Biochemist: The target is a bacterial DUF2442 domain-containing protein, and the binder is a 93-residue minibinder.

Target sequence: MKEYHTVSAISFTATTMSVQIDGVERVFDLAALSEKLAKASEQERREFEISPAGYGIHWPRIDEDLSVDGLLGVVHAPATQRKTA

Starting binder: SLEKIIKKIKKKLKKLEKEVKKEKEPSEVIEEHLKIIKFLKKIVEKMSEEEALKFYGFVKREIKLGKQDGQSPLDVVDRIYLYAKVKFPHLFQ

This is the structural model for those sequences.
């Protein structure tokens, strides 16, 4: 199995989402993160699915998806032959 | 209908297959991922409607997120394979 992220402990306040990613707690402002999550009810926010690889988080009732790489600001640029030979 | 859902999944997998073929990886890596896609196309024929709906939703989301993050289609295929293995282990016998 490829190493991806370990995602757990997703929780919410009125304005934030907290999530543990690879053992580190991260806190995100909902208004900046996702309009759908910011407008969602408490129950809609609690109903999420984390993909097996820990890459994606899906909220079925509001049809929202966030990637862990997106949350962390990780940019995946495939190596080009000219750059790394 | 189940037939329509399976057709939609196969369309997404066919698009991924085309993207995998364009990658600049060793031919062995490319062929391995093409085999994974071929296997996924086979097992979707054995899915129930509920399973196919769930898998279709995941495939769509994973492709979307992978593109947003600039991920290789090879990584997208790997994650779809893992999802199927975890969620539908009975199809891997």
């Amino acid at each position: 199995m490829k190493e991806y992220h370990t995602v757990s402990a997703i929780s919410f306040t009125a304005t934030t989402m907290s999530v543990q990613i690879d053992g580190v707690e991260r806190v995100f402002d909902l208004a900046a993160l996702s309009e759908k999550l910011a407008k969602a009810s408490e129950q809609e926010r609690r109903e999420f699915e984390i993909s097996p690889a820990g890459y994606g988080i899906h909220w079925p009732r509001i049809d929202e998806d966030l990637s862990v790489d997106g949350l962390l600001g990780v940019v995946h640029a495939p190596a080009t032959q000219r750059k790394t030979a | 209908s189940l037939e329509k859902i399976i057709k939609k999944i196969k369309k997404k997998l066919k698009k991924l297959e085309k993207e995998v073929k364009k990658e600049k990886e060793p031919s062995e890596v490319i062929e391995e991922h093409l085999k994974i896609i071929k296997f996924l196309k086979k097992i979707v024929e054995k899915m129930s409607e509920e399973e196919a709906l769930k898998f279709y939703g995941f495939v769509k989301r994973e492709i979307k997120l992978g593109k947003q993050d600039g991920q290789s289609p090879l990584d997208v295929v790997d994650r779809i394979y893992l999802y199927a293995k975890v969620k539908f282990p009975h199809l891997f016998q």

Structural biologist: Poses and binding changes alike are computed, the changes coming from how a structure prediction model scores each variant's interface; nothing here is measured, and real binding is unknown.

Biochemist: Start with L65I. The binder's Leu65, in helix 3, packs on the target's Tyr55, Asp65, Leu66 and Ser67, and its backbone hydrogen-bonds to Tyr55. Stronger binder, weaker binder, or no change?

Structural biologist: Weaker binder, by prediction. The model finds no reliable placement for the variant, so there are no new contacts to read. Isoleucine is as greasy as leucine but branches closer to the backbone, so the shape of the side chain probably matters here. The baseline keeps Leu65.

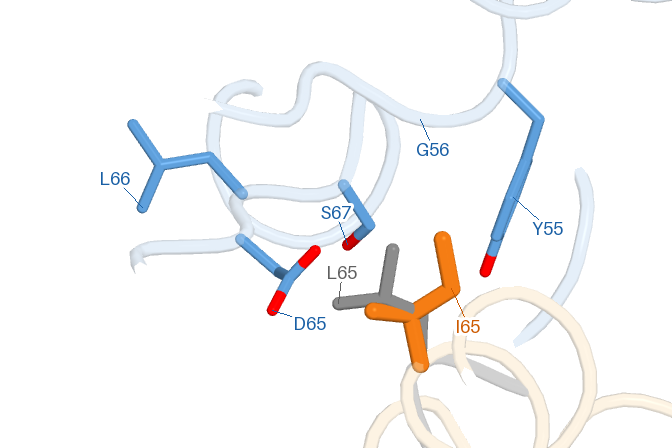
L65I in close-up, with the old side chain gray, the new one orange and the target's Tyr55, Gly56, Asp65, Leu66 and Ser67 blue. Throughout, dashed lines are the polar contacts of just the one model drawn; the text goes by what most predictions agree on, which may be fewer bonds.

Biochemist: Next door is G66A, also in helix 3. Gly66 only grazes the target's Tyr55. Does the substitution weaken the predicted interaction?

Structural biologist: No, the interaction is predicted to tighten. The backbone of Ala66 now hydrogen-bonds to Tyr55. Elsewhere, the binder's Asp75 loses its salt bridge with the target's Lys2, and Arg79 no longer packs on Tyr4, yet the balance is favorable. Alanine is small enough to fit and less flexible than glycine, which may steady this stretch. G66A joins the baseline.

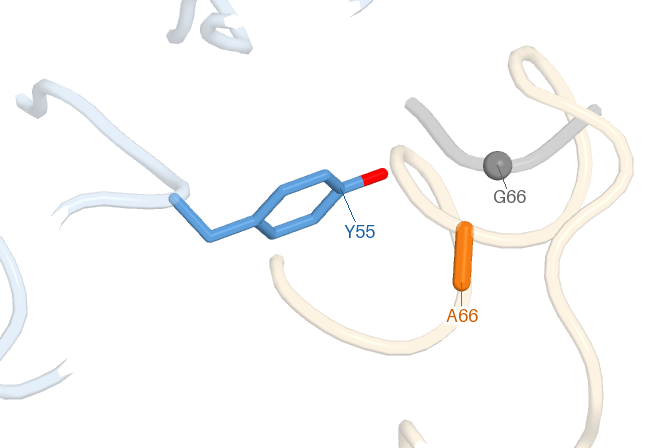
G66A in close-up, with the target's Tyr55.

Biochemist: Back to position 65, now with L65N. Leucine there still fills the patch formed by Tyr55, Asp65, Leu66 and Ser67. Claim: this variant is a better predicted binder than the baseline. Agree or disagree?

Structural biologist: Disagree; it is predicted to bind far worse. Again the model cannot settle the complex. Asparagine is polar and gives up leucine's greasy surface, a likely reason for the large loss. The baseline is unchanged.

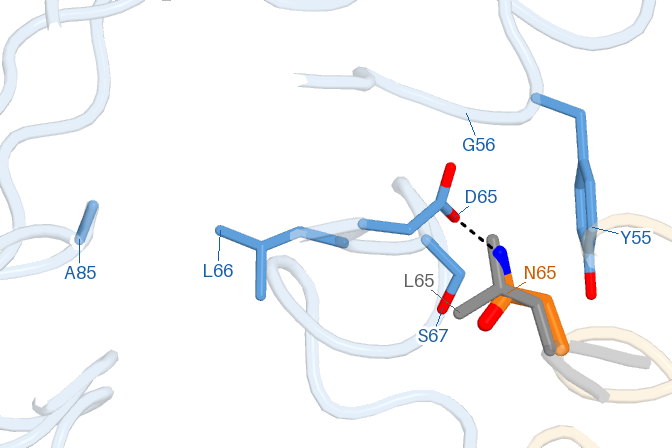
L65N in close-up, with the target's Tyr55, Gly56, Asp65, Leu66, Ser67 and Ala85.

Biochemist: Now a triple variant, V29E + L40M + L82E. Val29 and Leu40, both in helix 2, have no steady contact with the target. Leu82, in helix 4, packs on the target's Tyr4, Pro52 and Ala53. Is it positive, negative or null for predicted affinity?

Structural biologist: Negative, most likely. Glu82 packs on Met1 instead of the old trio, while Glu29 and Met40 still touch nothing steadily. Gln71 gains a hydrogen bond to Tyr55 and Asp75 a salt bridge with Lys2, but Glu62 stops packing on Tyr55 and Ala66 loses its backbone hydrogen bond there. A charged side chain suits a greasy patch poorly, though three substitutions together can't show which one costs most. The baseline stays put.

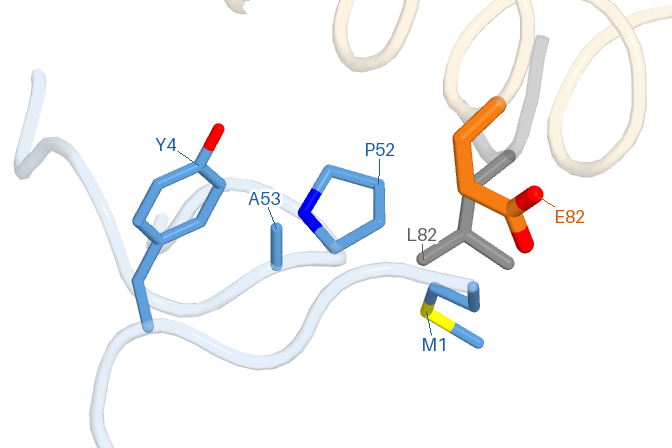
L82E from the triple variant in close-up, with the target's Met1, Tyr4, Pro52 and Ala53.

Biochemist: Further along helix 4, Val86 packs on the target's Pro52. If the designers choose V86W, does the binder hold the target more firmly in the predictions?

Structural biologist: No, much less firmly. No trustworthy pose emerges, so the tryptophan's contacts can't be described. It is far bulkier than valine, and perhaps there is no room for it beside Pro52. Val86 remains.

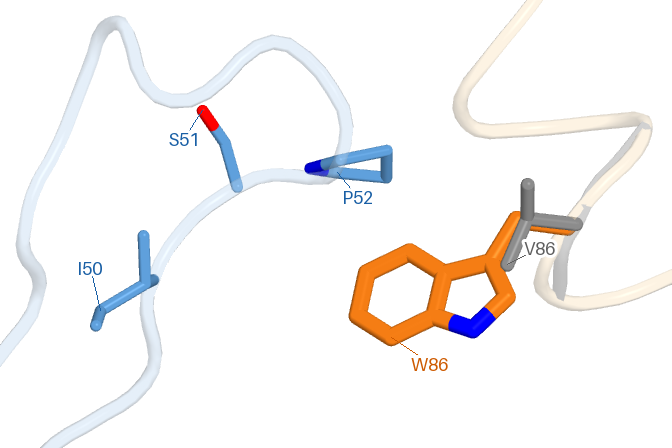
V86W in close-up, laid onto the earlier design's pose, with the target's Ile50, Ser51 and Pro52.

Biochemist: Consider D75L, near the start of helix 4. In the baseline, Asp75 makes only slight contact with the target's Met1 and Lys2. Describe the change in predicted affinity.

Structural biologist: Predicted affinity rises. Leu75 packs on both Met1 and Lys2, and the binder's Asp69 no longer presses against the target's own Asp69. A nonpolar side chain probably suits Met1 better than a charged one does, even with a lysine nearby. D75L joins G66A in the baseline.

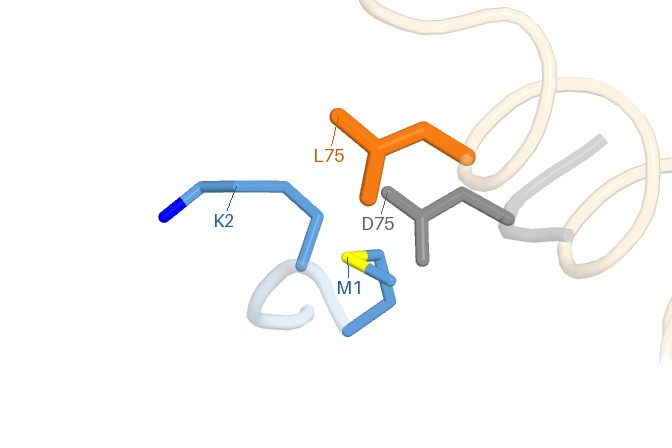
D75L in close-up, with the target's Met1 and Lys2.

Biochemist: Another triple: A66G + Q68E + L82I. Ala66 has its backbone hydrogen bond to Tyr55, Gln68 packs on the target's Lys83, and Leu82 packs on Tyr4, Pro52 and Ala53. Stronger, weaker, or no change?

Structural biologist: A far weaker binder, by prediction. The complex has no dependable pose, so none of the three new residues can be assigned contacts. A66G undoes a favorable substitution, which may contribute, but the loss can't be divided among the three. The baseline carries on as it was.

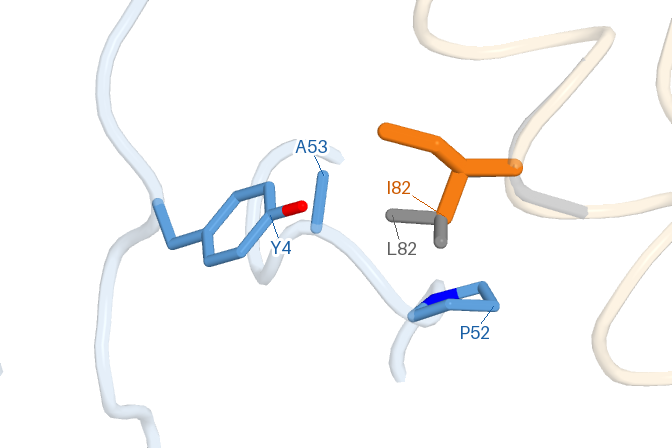
L82I from the triple variant in close-up, laid onto the earlier design's pose, with the target's Tyr4, Pro52 and Ala53.

Biochemist: What about V29E + K64R + R79I? Val29 and Lys64 lack steady target contacts, while Arg79 in helix 4 packs on the target's Ala53 and Tyr55. Does this combination weaken the predicted interaction?

Structural biologist: Yes, it weakens it greatly. The predicted arrangement is too uncertain to interpret. R79I removes a positive charge from the one position of the three that touches the target, but the combination doesn't isolate its effect. All three are left out of the baseline.

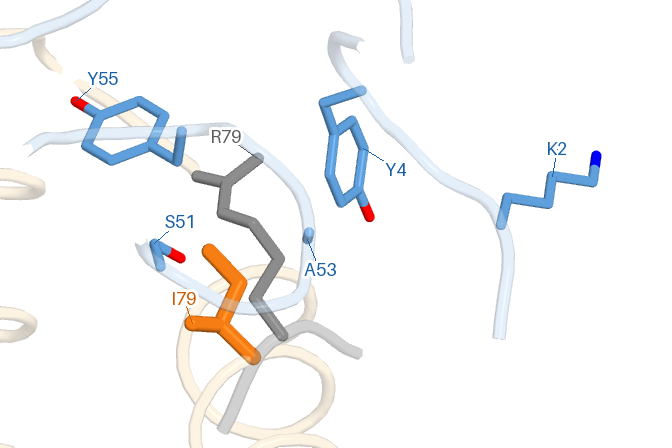
R79I from the triple variant in close-up, with the target's Lys2, Tyr4, Ser51, Ala53 and Tyr55.

Biochemist: Take V29E alone, then, at that helix 2 position without steady contacts. Claim: it is a better predicted binder than the baseline. Agree or disagree?

Structural biologist: Disagree; it is predicted to bind worse. Glu29 doesn't settle against the target either. The one change in contacts is that the binder's Asp69 packs on the target's Asp69 again. Two like charges pushed together could cost something, but why a substitution at position 29 would do that isn't clear from the contacts. Val29 stays.

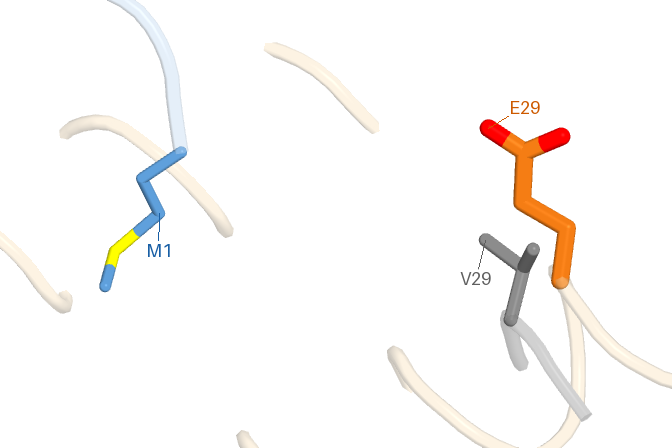
V29E in close-up, with the target's Met1.

Biochemist: And L82E alone? Leu82 still packs on Tyr4, Pro52 and Ala53. Rate it positive, negative or null for predicted affinity.

Structural biologist: Strongly negative, most likely. The model loses confidence in how the two proteins meet. With no other substitution to blame, the likely reason is that glutamate puts a charge where a greasy side chain had been packing. The baseline retains Leu82.

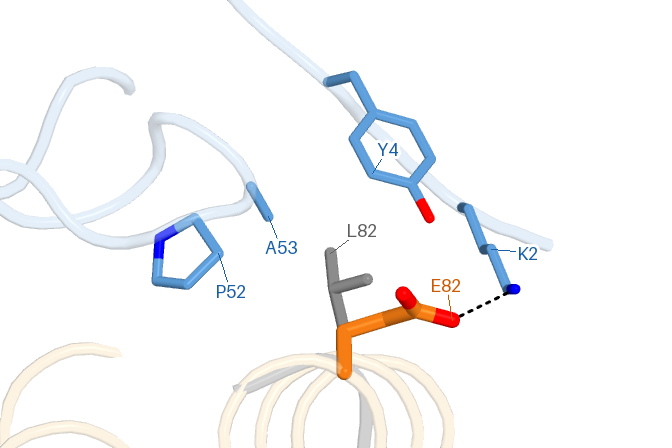
L82E in close-up, with the target's Lys2, Tyr4, Pro52 and Ala53.

Biochemist: Here is V29E + E50K + V76I. None of the three original residues, in helices 2, 3 and 4 respectively, has a steady contact with the target. If the designers choose it, is the binder predicted to hold on more firmly?

Structural biologist: Yes, more firmly. The new residues don't touch the target steadily either. What appears is a backbone-to-backbone hydrogen bond between the binder's Asp69 and the target's His76. The effect must be indirect, and the contacts don't say how it arises. V29E was unfavorable alone, so its partners may compensate, but neither has been tested separately. All three enter the baseline, beside G66A and D75L.

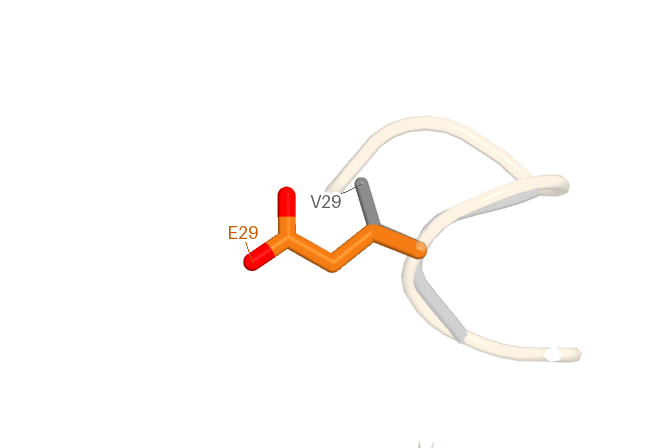
V29E from the triple variant in close-up, with the old binder laid onto the new pose and no target residue near enough to draw.

Biochemist: In this new baseline, Leu82 packs on Pro52 and Ala53. Try L82E again and describe the change in predicted affinity.

Structural biologist: Predicted affinity falls sharply. Once more there is no pose worth reading. The altered background doesn't rescue glutamate, which fits the idea that this patch disfavors a charge. Leu82 is kept.

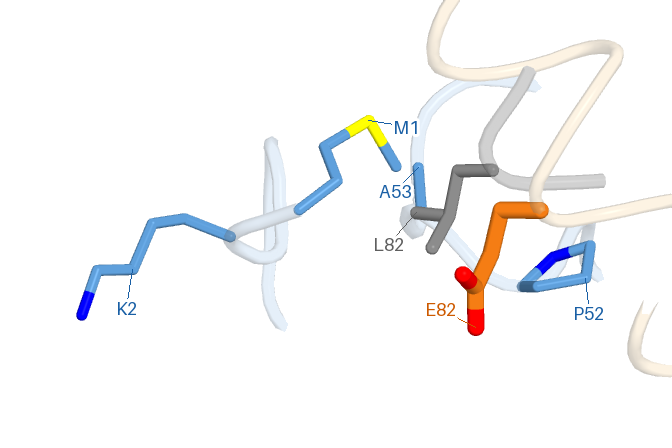
L82E in the newer baseline in close-up, with the target's Met1, Lys2, Pro52 and Ala53.

Biochemist: Now F39E + R79I + L82E. Phe39, in helix 2, has no steady target contact; Arg79 packs on Ala53 and Tyr55, and Leu82 on Pro52 and Ala53. Which bin: stronger, weaker or no change?

Structural biologist: Much weaker, by prediction. This time the pose is readable, but shifted. Ile79 still packs on Ala53 and Tyr55, Glu82 packs on Met1 and Pro52, and Glu39 touches nothing steadily. Glu62 trades its packing on Tyr55 for a hydrogen bond to His58. Ala66 packs on Tyr55, but the backbone hydrogen bonds from Leu65 and Ala66 to that tyrosine are gone. L82E, so costly alone, probably contributes; the other shares are unknown. The baseline holds.

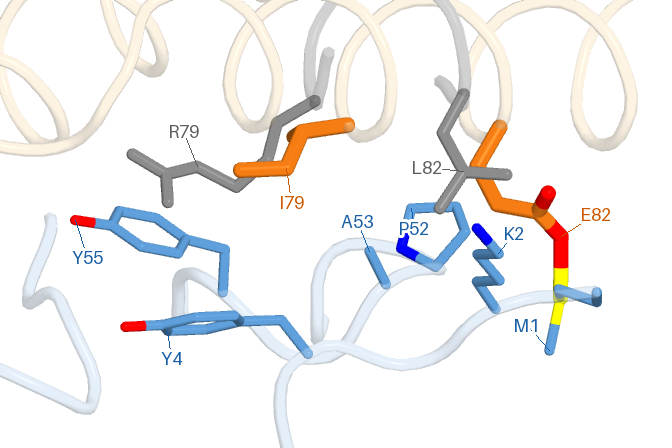
L82E and R79I from the triple variant in close-up, with the target's Met1, Lys2, Tyr4, Pro52, Ala53 and Tyr55.

Biochemist: K64R swaps one positive side chain for another in helix 3, where Lys64 has no steady contact. Does it weaken the predicted interaction?

Structural biologist: Yes, it does. Arg64 gains a salt bridge with the target's Asp65, but the backbone hydrogen bond between the binder's Asp69 and His76 disappears. The new charge pairing apparently doesn't repay what is lost. Lys64 stays.

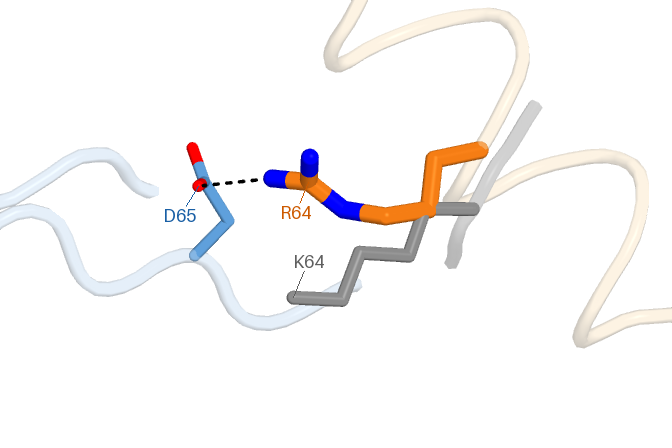
K64R in close-up, with the target's Asp65.

Biochemist: Return to position 75 with L75N. In the current baseline, Leu75 no longer has a steady target contact. Claim: the variant is a better predicted binder. Agree or disagree?

Structural biologist: Disagree; it is predicted to bind worse. Asn75 brushes Met1 and Glu3, and the binder's Asp69 again packs on the target's Asp69. Asparagine's polarity may suit this spot less well than leucine, though such faint contacts explain little. The baseline keeps Leu75.

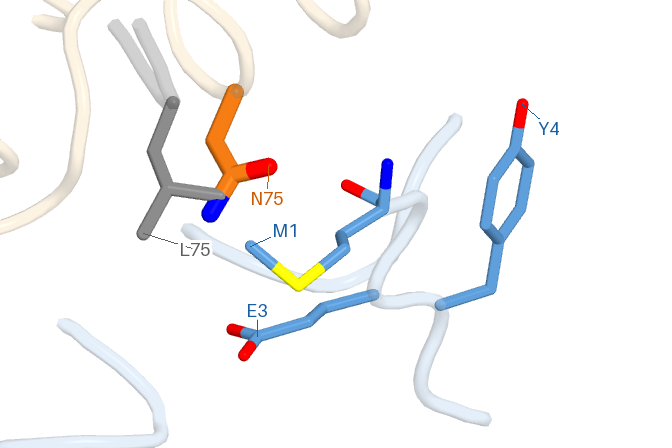
L75N in close-up, with the target's Met1, Glu3 and Tyr4.

Biochemist: Finally R79I by itself, with Arg79 packing on Ala53 and Tyr55. Positive, negative or null for predicted affinity?

Structural biologist: Negative, most likely. Ile79 keeps both contacts, but the pose shifts. Leu65 loses its packing and backbone hydrogen bond to Tyr55, and Ala66 loses its backbone hydrogen bond too. Ala66 packing on Tyr55, Glu62 bonding to His58 and Gln71 bonding to Tyr4 don't make up for it. Isoleucine lacks arginine's charge and length, which may be why the pose moves. Arg79 stays.

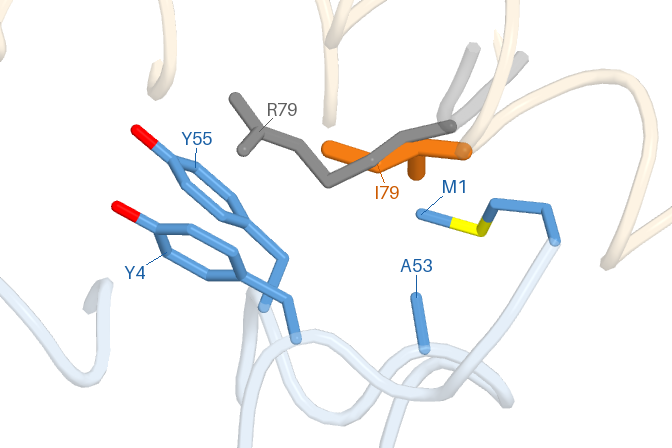
R79I in close-up, with the target's Met1, Tyr4, Ala53 and Tyr55.

Biochemist: Which design stands at the end?

Structural biologist: The one carrying V29E, E50K, G66A, D75L and V76I, predicted to bind far better than the start.

Final binder: SLEKIIKKIKKKLKKLEKEVKKEKEPSEEIEEHLKIIKFLKKIVEKMSEKEALKFYGFVKREIKLAKQDGQSPLLIVDRIYLYAKVKFPHLFQ

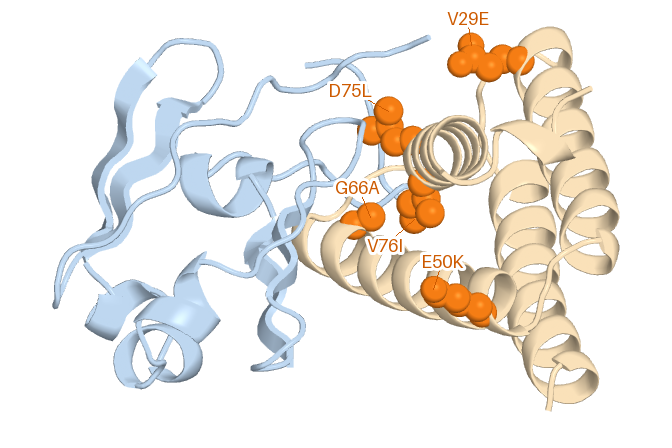
The whole final complex, with the target pale blue, the binder pale orange and the side chains that differ from the start shown as orange spheres.

Biochemist: So what does this target want from a binder?

Structural biologist: The predictions favor a helix 3 that fits closely around the target's Tyr55. Position 65 wants leucine itself, since isoleucine and asparagine both do worse. Position 66 favors alanine over glycine. Nearby, Arg61 pairs with the target's Asp65 and Phe58 packs on Ser51, though neither was varied.

On helix 4, position 82 needs a greasy side chain for Pro52 and Ala53: glutamate fails in every setting, while isoleucine was seen only in a losing combination. Position 86 favors a modest valine over a bulky tryptophan, position 79 favors arginine over isoleucine, and position 75 favors leucine over aspartate or asparagine.

Avoid charge in the Pro52 patch, and don't assume that an added salt bridge helps, as K64R shows. Treat positions away from the interface cautiously: V29E looks unfavorable alone but favorable with E50K and V76I, and the contacts don't reveal why.